Target, lactoylglutathione lyase from Ustilaginaceae (possibly a single domain of it): MPRTAETASYRLNHVMLRVKDPKISLAFYQDILGMDLIDTHEASDFTLYFLAYQHQKGVPRGEREAVLELTHNHGTENDSSFSYHNGNQEPKGFGHLCVSVDDIEKACARFEDKGVKFQKKLTDGKMKNIAFILDPDNYWIEIISFAKPQ

Starting design, a 74-residue minibinder: QNSNGVSPKYLARLAWKEAREGGLEAAIKDYARIAASYLNPEERKELVRRLASSGEPGDPPFDADAFERELRRQ

Predicted structure:
């Protein structure tokens, strides 16, 4: 049952991240993480990219959850001195996205093979079901498995 | 230079993908700009080395000398 009748139709539709260069960010989310580009919106000084997994194919966009919006303010890709704050240095704020996977050892091996940077590898700590990878803008992405090994 | 989530190995993979799909000139133009924007000097040397050596069987060599020249122009 919904918590209130008035909010029964509410959705957490998407989270937005700003990206310096959409060419490499789109490659990361599509090729590394397997998301699909489902919509774009181009304005005069920015472009929006919307990504999602196929698990909700056929669901109207306004009724989806777990959509990722990437915002490219034009020009950042040509400014070598520019970077967005990722929330994990002072002053802290945004922490990370999380992508769950079925086989975290296989997923992390694949990420290493493709040259993905890690904030925390599976082998770096005691938590065998969690790792953190970095997207091109240093945003943290938690990789987690909820399945227990047999 | 800024630390970020981009590695020479990752960029080399992307540059080779574009070279196969869209041609060597496009890959050089695009990824020299990206490398200049993201990589420090040591990482740029590593990228050039990887581009020179990371083709698949049957691929022509990536023109790493042309890439390095374009990178210096950035």

The site spans a helical face of the target (K23, I24, A27, F28, D31, I32), a helix end and loop (E112 to K117), the stretch from L134 to N138, and a polar edge (K20, D21, E77, N78). The binder meets it with an N-terminal loop and two helices. All structures and binding effects here are computed, not measured. Each mutant is compared with the parent, the best design up to that point, and changes always refer to the binder.

The first mutant is Q1S+R33Y. Q1 has no steady contact, while R33, in helix 2, forms a salt bridge with target D21 and hydrogen-bonds to the target's E77 backbone. For this binder, the pair is predicted to hinder binding. S1 only grazes target S80, and Y33 replaces the salt bridge with a hydrogen bond to D21. Losing a positive charge beside acidic residues may be the cost, though the changes are not tested separately.

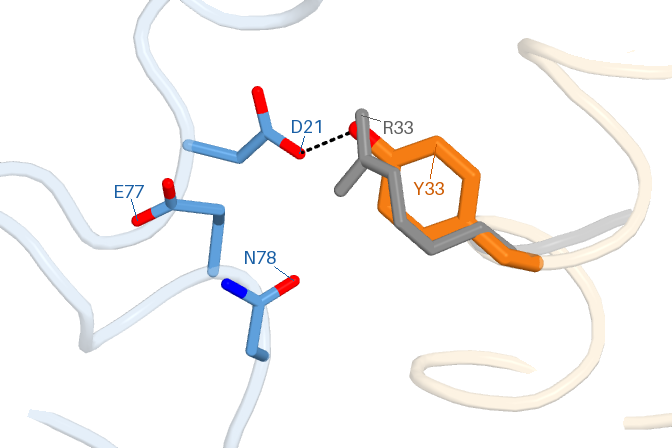
R33Y beside target D21, E77 and N78, with the old side chain in gray, the new one in orange and target residues in blue. Each close-up shows one of several predicted models, with close polar atoms joined by dashes; only those that persist from model to model count as bonds in the text.

R33A+Y38I changes the same arginine along with Y38, which rests on target K20, D21 and I24. The model makes this mutant a worse binder than the parent. A33 holds no steady contact, and I38 reaches only K20. Both the missing charge and the smaller packing surface probably contribute.

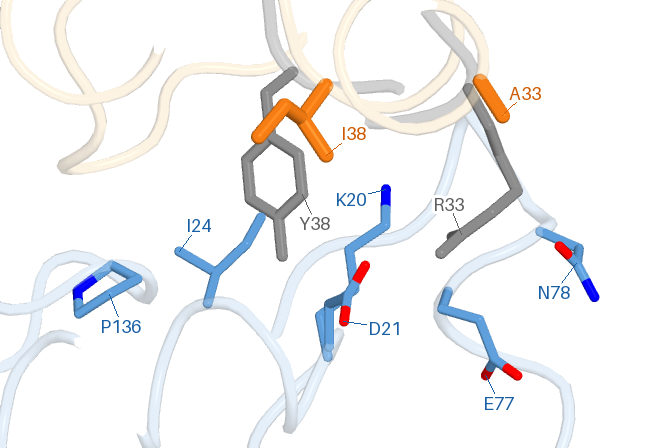
Y38I and R33A with target K20, D21, I24, E77, N78 and P136.

K9D+D30Q involves both helices. K9 hydrogen-bonds to the backbone of target D113 and lies against G115; D30 forms a salt bridge with target K23. The mutant is predicted to perform worse than the parent. D9 loses the hydrogen bond and brings negative charge near target E112 and D113, while Q30 trades the salt bridge for a hydrogen bond. Either could weaken the electrostatic match.

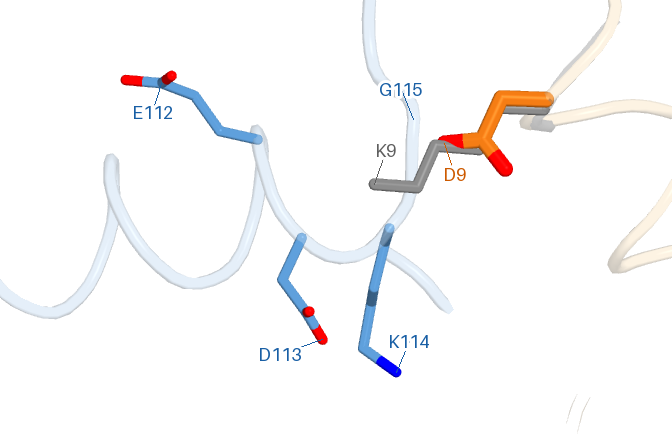
K9D near target E112, D113, K114 and G115.

L11Y replaces a helix 1 leucine that just brushes target I24. From what the model says, it likely diminishes binding. Y11 does pack against I24, but the binder's loop rearranges its contacts, with V6 and S7 losing theirs to target K117. The ring may be too bulky to fit without shifting its neighbors.

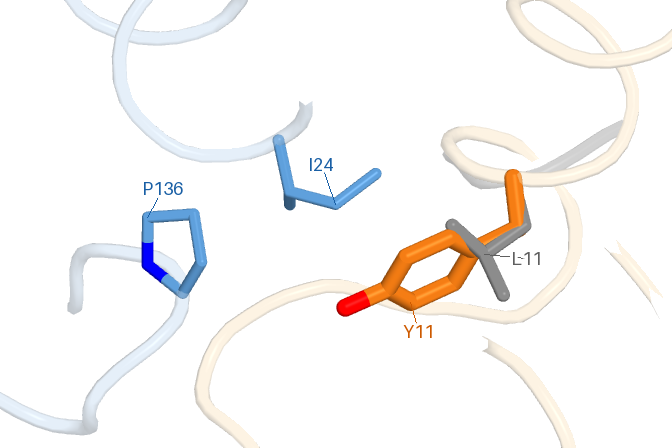
L11Y with target I24 and P136.

In G5W+L14F, the loop glycine bonds through its backbone to target N138, and the helix 1 leucine sits on target I24 and A27. Together the changes are predicted to hinder binding severely. The model cannot place this mutant reliably, so there are no contacts to interpret. Crowding at either position is plausible.

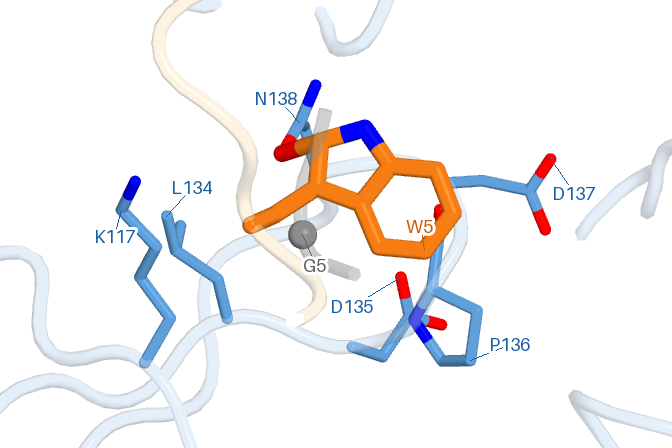
G5W with target K117 and L134 to N138.

V6L lengthens a loop residue that packs against target P136 and makes a backbone hydrogen bond to target K117. This mutant is expected to be a worse binder than the parent. L6 keeps both contacts and adds target I24, but binder L14 loses I24 and binder S37 lets go of target K20. The longer side chain may nudge the helices out of position.

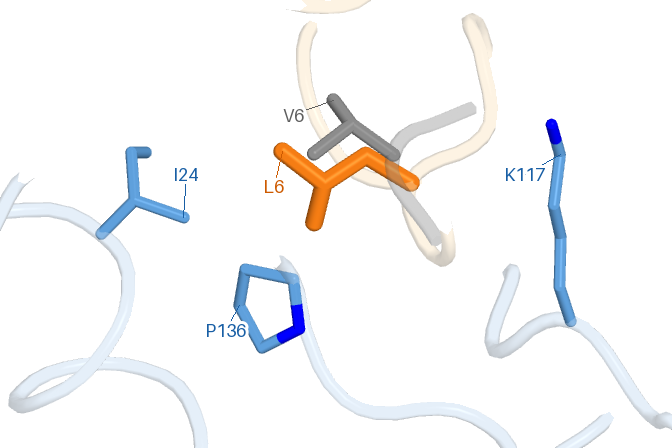
V6L among target I24, K117 and P136.

K9W puts an aromatic ring in place of the lysine that contacts target D113 and G115. In the prediction, it performs far worse than the parent. W9 keeps the same contacts, so they do not explain the drop. Like K9D, it removes a positive charge from the acidic end of a target helix, which may matter.

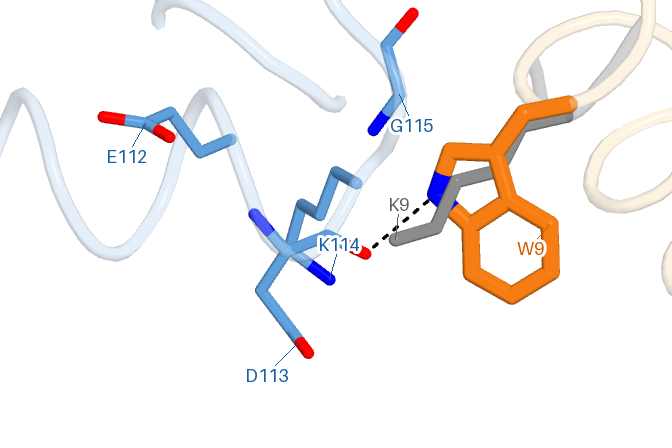
K9W beside target E112 to G115.

E18L replaces the helix 1 glutamate that forms a salt bridge with target K23. According to the model, it likely weakens binding. L18 finds no lasting partner, and binder Y31 also comes off K23. That lysine appears to want an acid here.

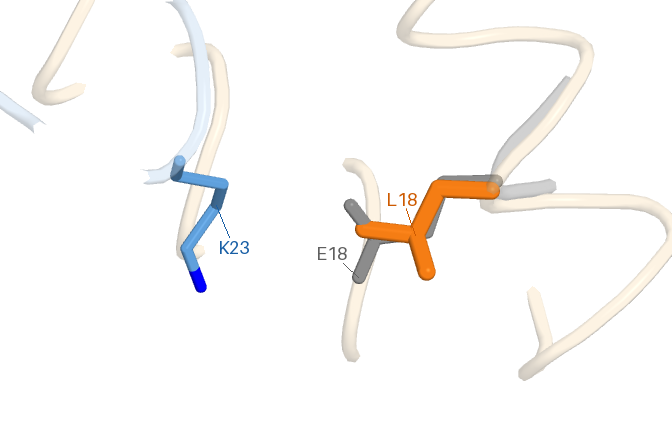
E18L opposite target K23.

L14W enlarges the leucine lying on target I24 and A27. For this binder, it is predicted to hinder binding. W14 extends its packing to target D31, but in helix 2, S37 and Y38 each lose a contact with target K20. The extra bulk may tilt the binder away from that edge.

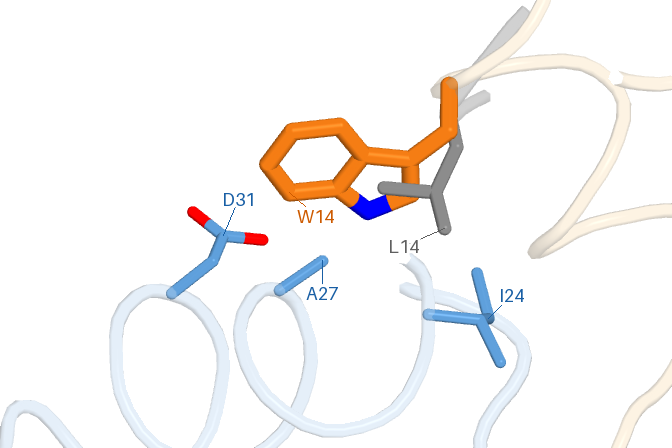
L14W against target I24, A27 and D31.

N4S+R33K changes a loop residue whose backbone bonds to target K117, and the arginine that engages target D21 and E77. The model makes this mutant a better binder than the parent. S4 keeps the backbone bond. K33 gives up the D21 salt bridge, packs against target E77 and N78, and hydrogen-bonds to N78. Unlike tyrosine or alanine, lysine preserves the positive charge, which may suit this edge, though the gain cannot be assigned to one change. Both carry forward into the new parent.

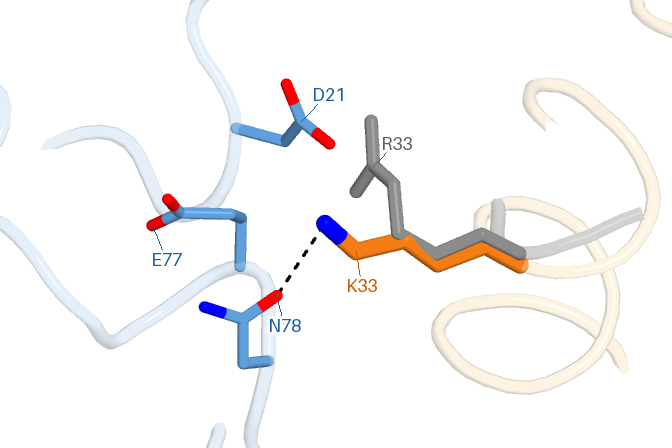
R33K with target D21, E77 and N78.

Y10M changes a helix 1 tyrosine that, in this parent, packs on target I24, I32 and G115 and hydrogen-bonds to the target's F28 backbone. The mutant is predicted to perform better than the parent. M10 lies against I32, G115 and V116, binder L11 settles onto I24, and binder K9 moves its hydrogen bond to the backbone of target E112. A flexible, nonpolar side chain probably fits this hydrophobic patch better than a rigid ring. Y10M is kept, and this mutant becomes the parent.

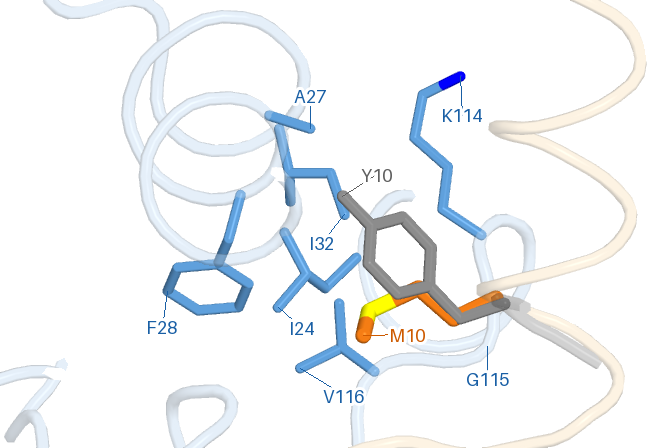
Y10M with target I24, A27, F28, I32 and K114 to V116.

S4N+M10Y reverts the serine bonded to target K117 and the methionine on target I32, G115 and V116. From what the model says, this likely diminishes binding a great deal. N4 keeps the backbone bond. Y10 regains hydrogen bonds to the target backbone but does not pack on V116, and binder L11 leaves target I24. Given the result of Y10M alone, position 10 probably accounts for much of the loss.

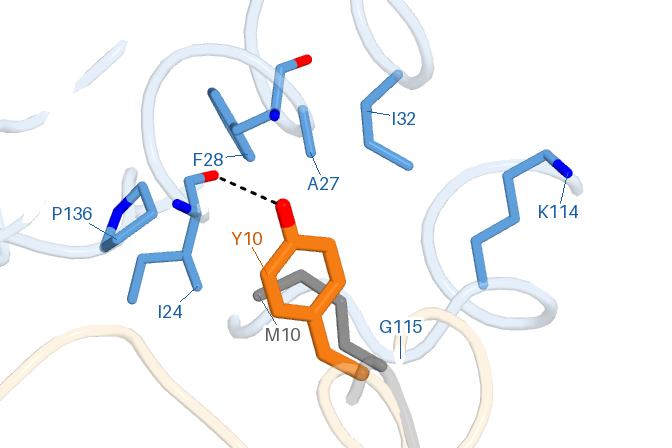
M10Y with target I24, A27, F28, I32, K114, G115 and P136.

V6W+D30E enlarges both the valine on target P136 and the aspartate paired with target K23. The combination is predicted to hinder binding badly. No trustworthy bound arrangement emerges. Since E30 keeps its charge and even leucine fares worse at position 6, the tryptophan is the likelier cause.

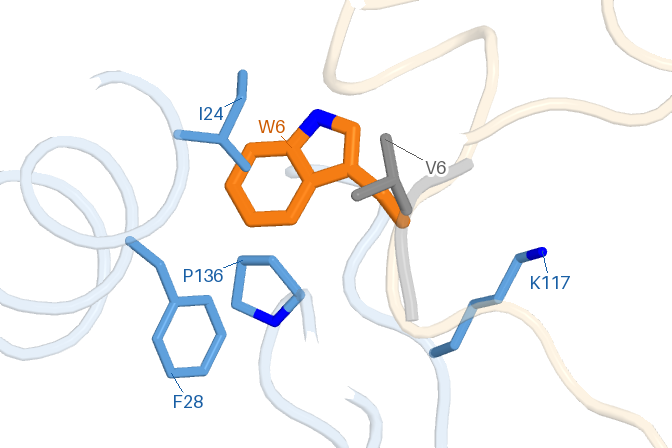
V6W with target I24, F28, K117 and P136.

V6T+L11F changes that valine again, along with the leucine now packed on target I24. This mutant is expected to be a far worse binder than the parent. T6 leaves P136 for I24, which F11 also touches, and binder K9 and R13 lose contacts with target E112 and D113. A polar group at 6 or, as with L11Y, a ring at 11 may unseat the start of helix 1.

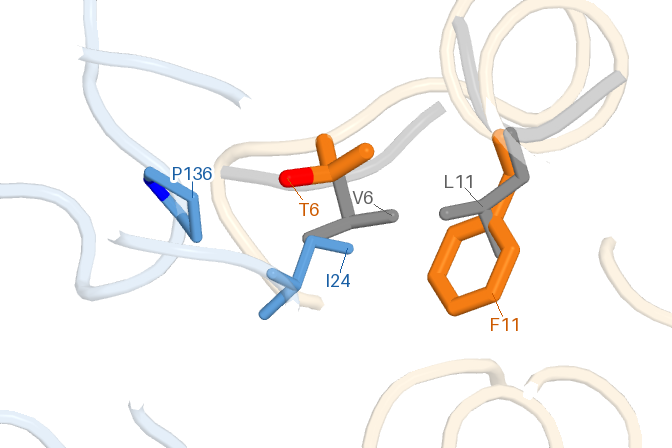
V6T and L11F near target I24 and P136.

S3V+S4N changes loop serines whose backbones bond to target N138 and K117, respectively. In the model it performs on par with the parent, which is retained. N4 keeps its bond, while V3 only skims N138 and binder G5 loses its bond there. These side chains seem to matter little, which hints that R33K supplied the earlier gain from N4S+R33K.

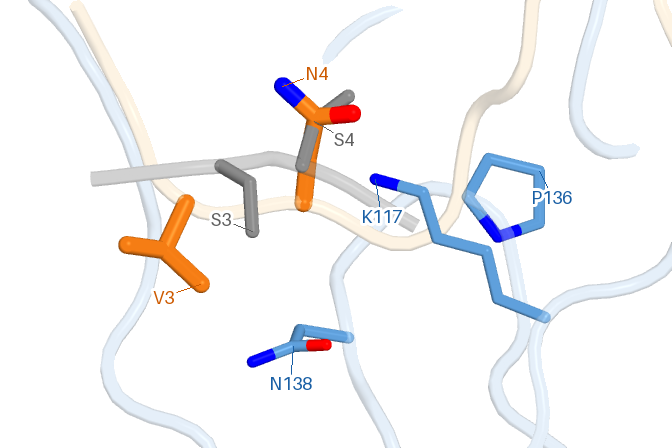
S4N and S3V with target K117, P136 and N138.

In G5I+Y38F, the glycine makes backbone bonds to target P136 and N138. The tyrosine packs on target K20, D21, I24 and P136 and hydrogen-bonds to the D21 backbone. The model says the pair likely diminishes binding sharply. I5 packs on target P136 and D137 but loses the backbone bonds, and F38 loses both its hydrogen bond and P136. The loop may need glycine to lie close, though the missing hydroxyl could also be responsible.

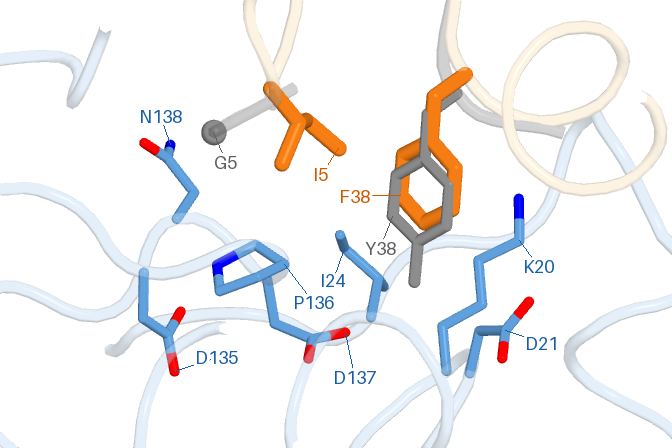
Y38F and G5I with target K20, D21, I24 and D135 to N138.

L14R+Y31F replaces the leucine on target A27 and a helix 2 tyrosine in light contact with target K23, I24 and A27. For this binder, the pair is predicted to hinder binding strongly. R14 gains a salt bridge with target D31 and F31 packs on K23, but binder L11 loses I24 and binder K9 loses its bond to target E112. As with the other replacements at 14, a larger side chain may disturb the fit, although Y31F could share the blame.

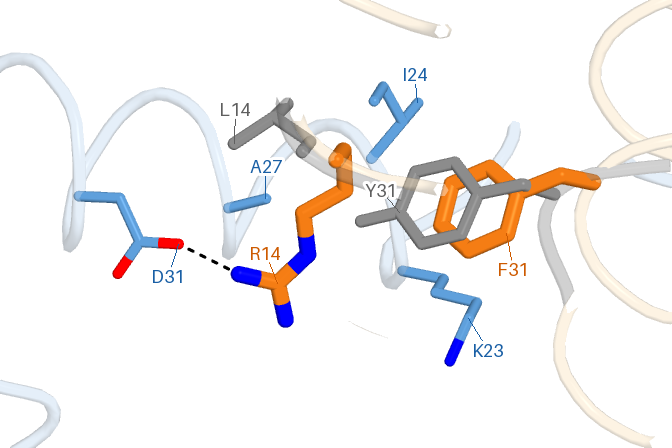
L14R and Y31F with target K23, I24, A27 and D31.

The best design overall carries N4S+Y10M+R33K. It has a confidently modelled interface and is predicted to bind far better than the starting design.

Final design: QNSSGVSPKMLARLAWKEAREGGLEAAIKDYAKIAASYLNPEERKELVRRLASSGEPGDPPFDADAFERELRRQ

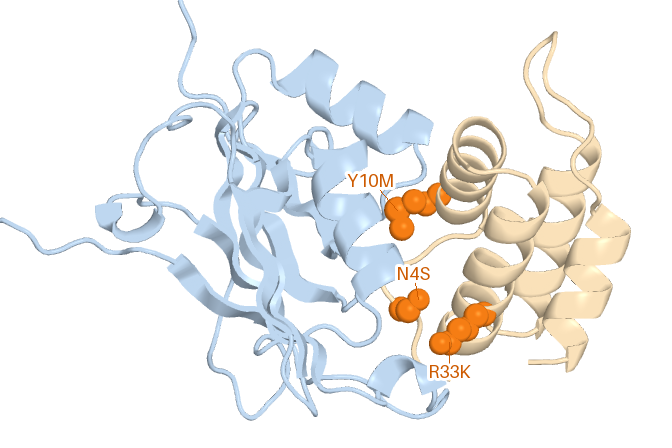
The final complex, with the target in pale blue, the binder in pale orange and side chains that differ from the start as orange spheres.

For this target, the predictions favor a hydrophobic center built from moderately sized binder side chains: methionine at 10 against target I32, G115 and V116, leucines at 11 and 14 on target I24 and A27, and valine at 6 on target P136. In the binder's loop they favor glycine at 5, with backbone bonds to the target, while positions 3 and 4 look tolerant.

Around that center, they favor complementary charge and polar contacts. Binder K9 faces target E112 and D113, E18 and D30 pair with target K23, K33 reaches target N78, and Y38 covers target D21 and I24. Binder R13 and K17, never varied, form salt bridges with target D113 and D31. The predictions argue against removing the charges at 9, 18 or 33, placing aromatic rings at 9, 10, 11 or 14, and enlarging 5 or 6, even where the bigger residue adds a contact.